# Designing a minibinder against a bacterial methyltransferase domain

A tyrosine follows two glycines in a long loop of the target, a bacterial methyltransferase domain-containing protein. Around this landmark lies the site addressed by a helical minibinder of 73 residues.

Target sequence: MSNENKIQANEKAWGKLSKDHYETYRKRLLDPHTKLNPLVESELGDIKGKRVLHLQCNTGADSILLARKGAIVTGVDLVEDNIKYARLLAKEFKMTDLTFITSDVLKLIGKIEDKFDLVVTFDGVIGWLPDLKQWGKVIFHYLKPNGEFYLHDAHPTALIFDEEHMAEGNLIARYPYFGKDPDMDPYIGGYASEAKFAENYYWNHTMEDIIMGLIDNHLSITYIKEHEKCVVGMGGNLIDDQGLSYYKDFLGKIPMVLSLKAKNKGEI

Starting binder: EDEEDEEDEEEERFQRMMKMVSQYFDSYEVDGDKEGYQEFLDEFYTDREALRARGINAEIISRVFRALRRFFR

Folding the sequences together gives this model.
């Protein structure tokens, strides 16, 4: 079965969640003080006035939060209904510096004429992409000279362990680190939505896949941060005073999240 | 004989559990109910006997964890 057929299955599966995600995230956006993921907030720096490409933006809630920080944002998502709802959110919250495009990230080259100061992807999205070499090519294509890429996503190490056993204080390797075949699940949703019966496919990527996907496409890694805590929704069985989630038994022992920055050095 | 009825009951319990997860998440994300969400995490992740008493067996728990792997991301 081709990766394109698996991406089409994912498109349909995520499409079943679009309305629920829109409704939940709309409620959050009613509070004008709502912020991005606290770890992302601390790492993005000042984005006021920057042209930002937001890859895999879902229903656009985080794109709106980026625009509230003064960025000029273009959001991209695979799912047409997600983009429909993202445009509704932008209209409701009167965001004028915000544009949305329906596309597979891996097929994005040629669909946008602009280049960007910053390309971002965050909160657990690269595992929905089968090809990080092409991903890195797309990122490089859309970055201006001296433009920056920012990633915040699940750490590859954390993805190999069975979450049920982690909650019990045990590390049981269940998912392949080096496997290239995606994991299939018949259900999607349960985060800001009810679970839906829909086949979907998720790719575990190695650190090598992530890093070399960028380096082989002429991007220079300038920042790596590993976090043992994450936002609610990316794992954990305890929540700290700052709203970050973690596993009781694994503080100091495993990384949960990878943050990374890379630059287009602008070779002439 | 009763496999279809048993499967329907298990699917209904799974869907109710996922709805409850979604409701606790929504309450946390929208209303800031950190304490309520932490109580849910405590029960769901650490008190299997309480879940079993509510008719939530190991198969349902495993399905919920697998589902959460995709969307708590």

All structures here are computed, and calculation rather than measurement decides whether a change strengthens binding, weakens it or leaves it alone. Each candidate carries mutations in the binder and is compared with the baseline, the best design up to that point.

## Helix 4 and the glycine-rich loop

What does A67V do in the binder's fourth helix? It is predicted to be strongly beneficial. Alanine only grazes target G189, whereas valine rests against target Y187 and I188. The branched side chain probably fills nonpolar space that a methyl group leaves open. A67V enters the baseline.

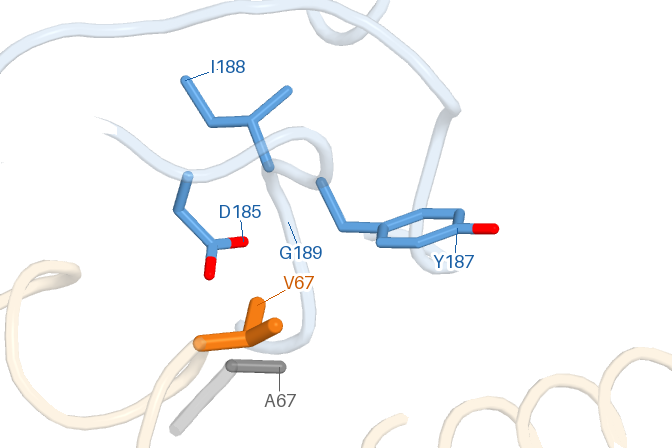
A67V beside target Y187, I188 and G189, with the old side chain gray, the new one orange and target residues blue. Here and below, any dashes link polar atoms that lie close in one sampled model; the text counts only contacts that most of the models share.

How does R70M fare, further along the helix? The prediction is strongly deleterious. Arginine lies against target W128, D185 and Y202, forms a salt bridge with D183 and hydrogen-bonds to N200. Methionine merely brushes W128 and N200, so the likely cost is leaving this partly aromatic pocket poorly occupied.

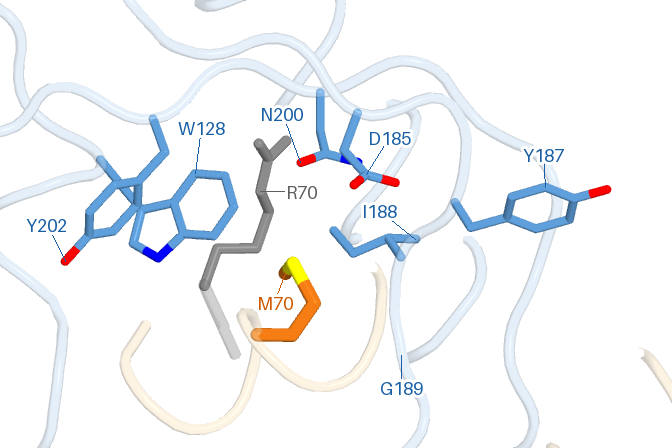
R70M among target W128, D185, N200 and Y202.

## Helix 1

What happens with S22K and E29L together? The pair is predicted to be beneficial. Serine's hydrogen bond to the target's S193 backbone gives way to a lysine that spans target D20 and A192 through E194 and bonds to T24. L29 gives up glutamate's salt bridge with target R28 and its hydrogen bond to Y191, but nestles against target Y25 and R28. Both mutations are carried forward, with their separate shares unknown.

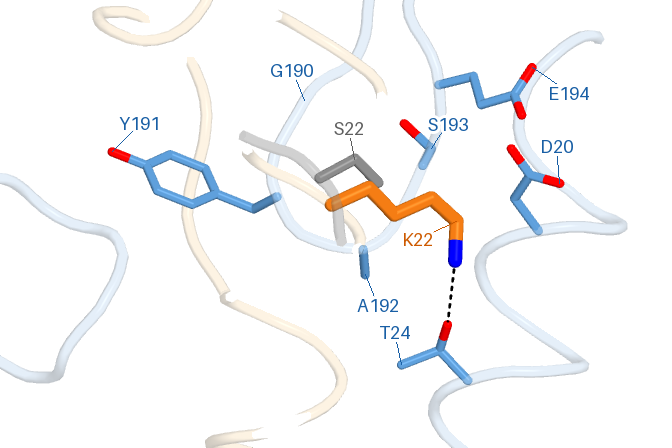
S22K with target D20, T24, A192, S193 and E194.

What about K22E, F25Y and V30E? This candidate is predicted to be strongly deleterious. In the baseline, K22 lies between acidic target residues, F25 covers target Y191, A192 and V232, and V30 touches target K27. The mutant cannot be placed reliably on the target, so there are no new contacts to explain the result.

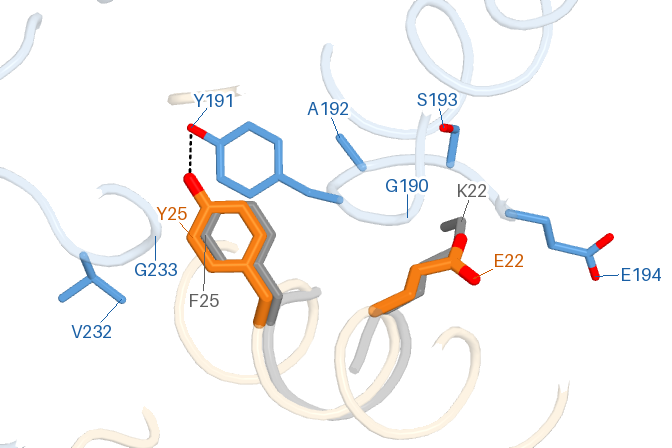
K22E and F25Y near target Y191, A192, E194 and V232.

What does K22E do alone? It is predicted to be deleterious, though less so than the triple mutation. Glutamate makes backbone hydrogen bonds with the target loop, but loses the bond to target T24 and brings negative charge close to D20 and E194. Repulsion is a plausible cause.

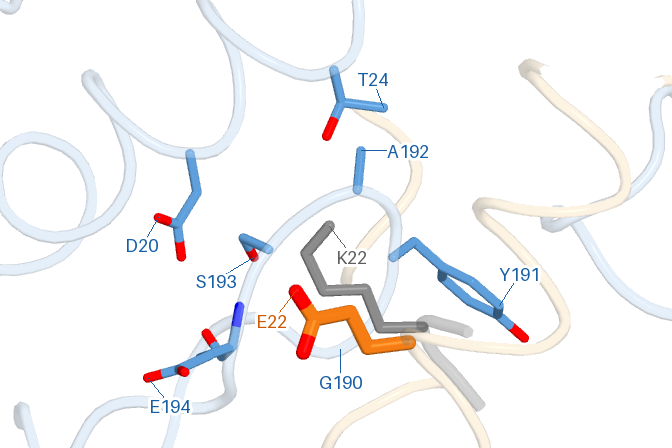
K22E with target D20, T24 and E194.

How does E11F affect binding? The modelled effect is deleterious. Glutamate touches and hydrogen-bonds to target Y187. Phenylalanine still contacts Y187, bonding through backbone, and adds target K196 and F197. However, binder K22 loses target D20 and T24, which may outweigh the extra surface covered.

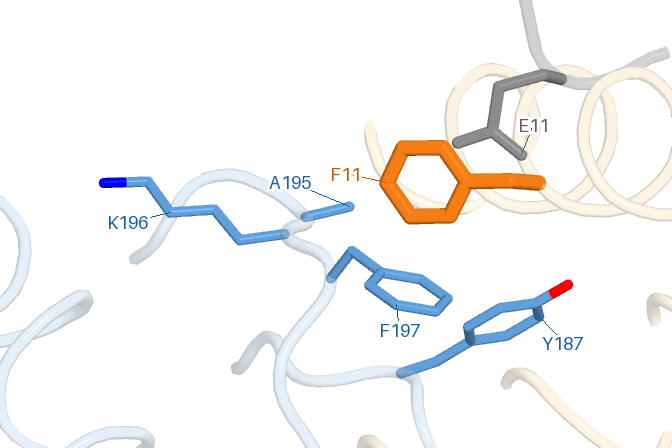
E11F beside target Y187, K196 and F197.

## The tail and the end of helix 4

What follows from F72W in the binder's tail? It is predicted to be deleterious. Tryptophan keeps phenylalanine's contacts with target G124, A154 and M234 and adds L159. Elsewhere, binder R69 loses its salt bridge with target D183, and K22 its bond to target T24. In this model, the larger ring seems to gain little while unsettling other contacts.

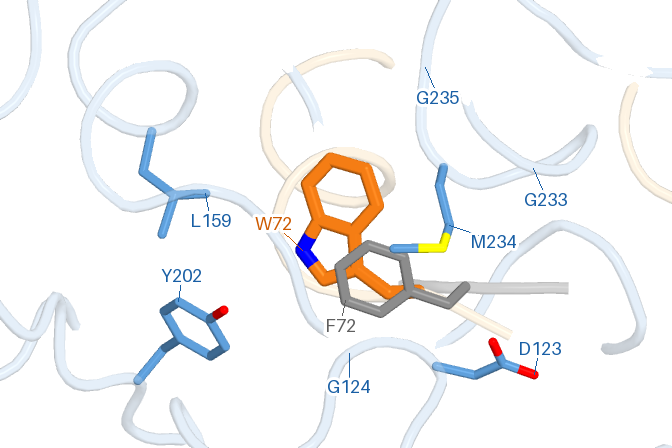
F72W near target G124, L159 and M234.

And R70H? The prediction is neutral, and the baseline keeps arginine. Histidine lacks the salt bridge with target D183 and the hydrogen bonds to N200, yet stays against W128 and Y202. Set beside the methionine result, this suggests that engaging those aromatic rings matters more than the salt bridge.

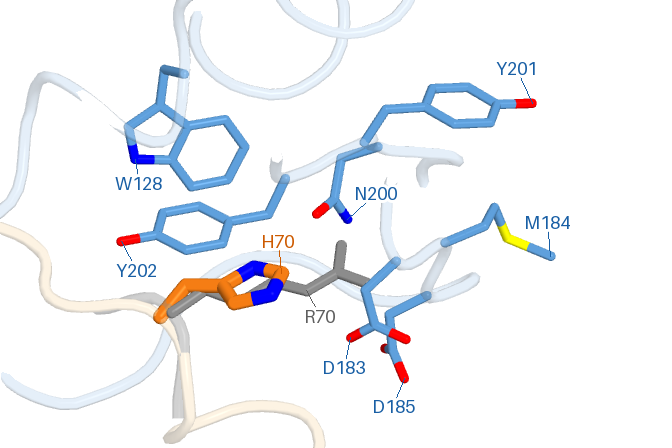
R70H with target W128, D183, N200 and Y202.

What comes of pairing L41Y, in helix 2, with R69E? The combination is predicted to be strongly deleterious, and the binder shifts on the target. Y41 trades leucine's contact with target I239 for a hydrogen bond to the G236 backbone. R69 pairs with target D183 and bonds to L159 and N204, whereas glutamate loses these links and sits near target E163. Charge repulsion may contribute, but neither mutation is isolated.

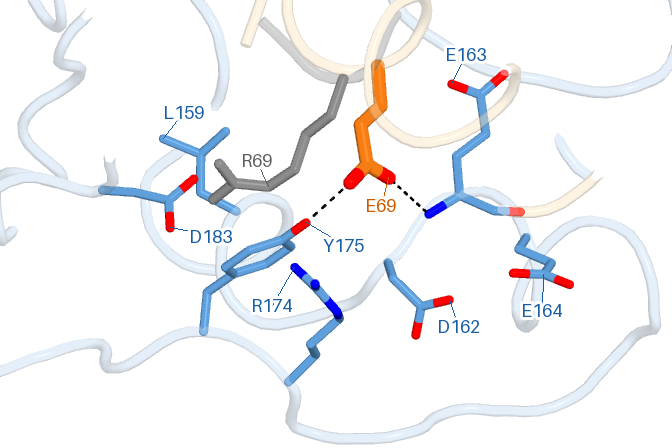
R69E among target L159, E163, Y175 and D183.

How do R69D and R70Y fare together? They are expected to be strongly deleterious. D69 hydrogen-bonds to target Y175 but lies close to the like charges of D162 and E163. Y70 bonds to target D183 and touches Y202, but leaves W128. Removing both arginines from this acidic region probably hurts, though the blame cannot be divided.

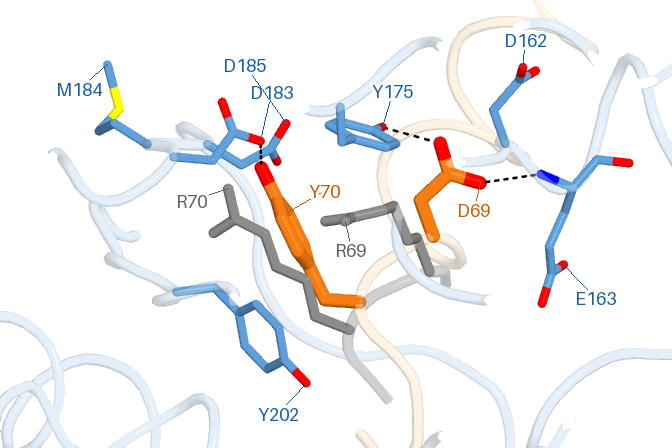
R69D and R70Y with target D162, E163, D183 and Y202.

## Across the binding face

What is the effect of K22L, F25V and R70Y? A strongly deleterious one is predicted. The mutations remove the lysine near target D20 and E194, shrink the side chain over target Y191 and V232, and replace the arginine beside target W128 and D183. No trustworthy arrangement of the complex emerges, leaving the cause unresolved.

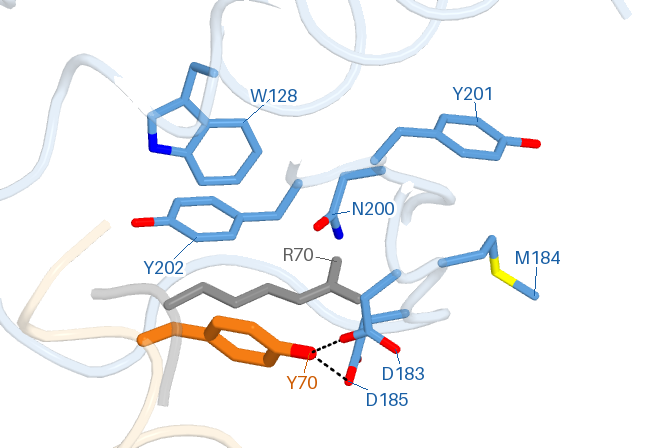
R70Y near target W128, D183 and Y202.

What about F25M, R48H and R63E? These too are predicted to be strongly deleterious. M25 keeps target Y191 and V232, but exchanges A192 for G233. In helix 3, H48 still touches target E164 and E168 without arginine's two salt bridges. E63 loses a hydrogen bond to target Y187 and approaches the negative D185. A poorer charge match is one plausible explanation.

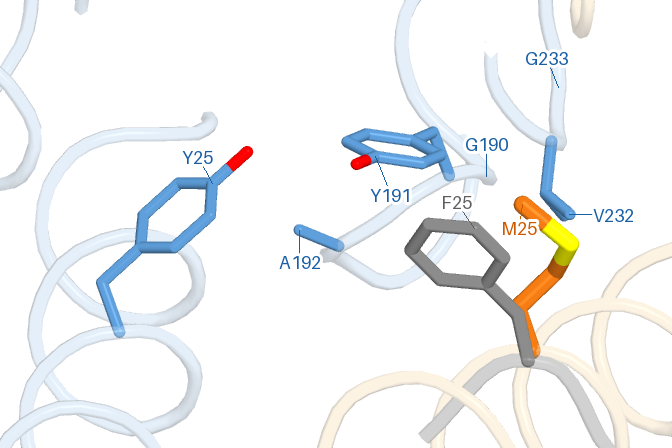
F25M with target Y191, A192, V232 and G233.

Where do F14L, K34Y and R63V lead? The computed outcome is deleterious, with the binder settling in a different position. L14 retains target Y187 but loses A195. Y34 spreads over target I239 and D241 through G243, sacrificing lysine's salt bridge with D241 and its bond to the D240 backbone. V63 touches target Y187 instead of hydrogen-bonding to it. The added surface contact apparently fails to repay these losses.

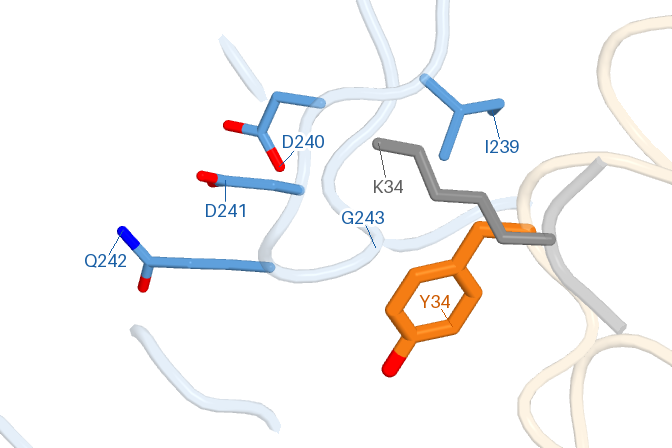
K34Y beside target I239, D240, D241, Q242 and G243.

What happens with Q15F, I61L and F72W? The set is predicted to be beneficial. Where glutamine skims target Y187 and A195, F15 lies against both and reaches K196. Position 61 remains marginal to target E164. W72 now adds target D123, H152, D153, V231 and V257 to phenylalanine's contacts, a more enclosed setting than it finds as a lone mutation. Its value may therefore depend on context, or F15 may supply the gain. All three join the baseline.

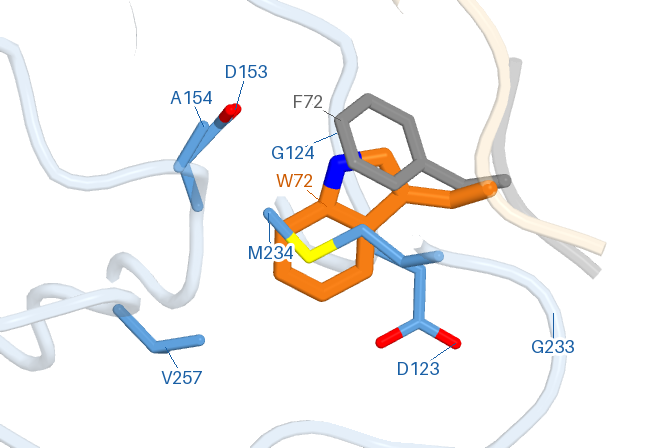
F72W among target D123, G124, D153, A154, M234 and V257.

How do D42N, T46V and F71G compare? They are predicted to be deleterious. Position 42 hardly reaches target N237 in either form, and position 46 has no consistent partner. F71, however, fits among target W14, L17, W128, I188, G189 and Y191, while glycine only brushes W14 and Y191. Emptying that hydrophobic pocket is the likeliest cause, although it is not tested alone.

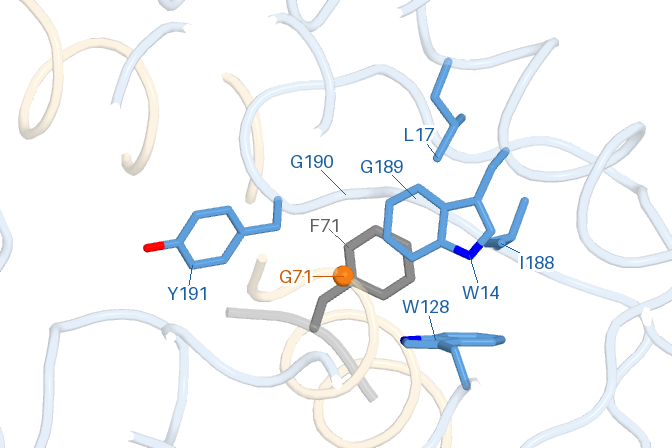
F71G with target W14, L17, W128, I188 and Y191.

What do F25Y, D26E and Y45L change? Their combined effect is predicted to be neutral, so the baseline stands. Binder Y25 keeps phenylalanine's contacts with target Y191, A192, V232 and G233. E26 exchanges a hydrogen bond to target T24 for a salt bridge with K27. L45 holds target A167 and N237 but loses G236. These conservative changes may each be tolerated, or may offset one another.

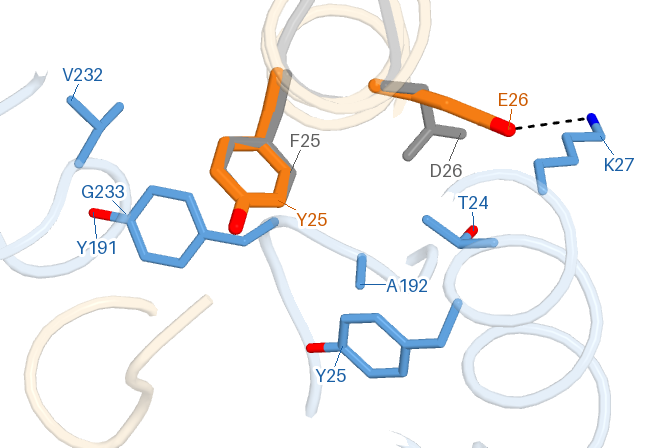
F25Y and D26E with target T24, K27, Y191 and V232.

## The whole interface

The best design carries Q15F, S22K, E29L, I61L, A67V and F72W. It is predicted to bind far better than the starting binder, and its interface is modelled with confidence.

Final binder: EDEEDEEDEEEERFFRMMKMVKQYFDSYLVDGDKEGYQEFLDEFYTDREALRARGINAEILSRVFRVLRRFWR

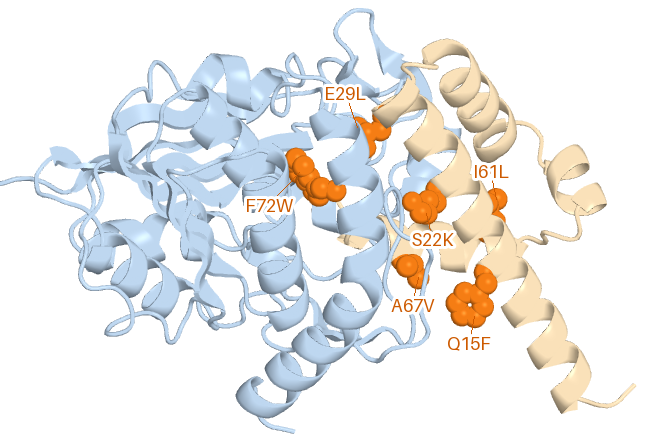
The final complex, with the target pale blue, the binder pale orange and side chains that differ from the start as orange spheres.

The predictions favor nonpolar coverage of the target's loop from Y187 to A195. Valine at binder position 67 has the clearest support, alongside aromatic rings at 14, 15 and 25 and phenylalanine in the pocket at 71. Tryptophan at 72 is favored only in combination with other mutations. Binder position 70 appears to need a side chain that engages both target W128 and Y202, as arginine and histidine do.

Around these contacts, the models favor positive charges facing the target's acids: binder K22 near D20 and E194 and, with evidence only from combined mutations, binder K34 at D241, R48 at E164 and E168, and R69 at D183. They argue against acidic side chains at binder position 22 and probably at 63 and 69, against methionine at 70, and against emptying the pocket at 71. Extra bulk, as at binder position 11, is not favored when established contacts are lost in exchange.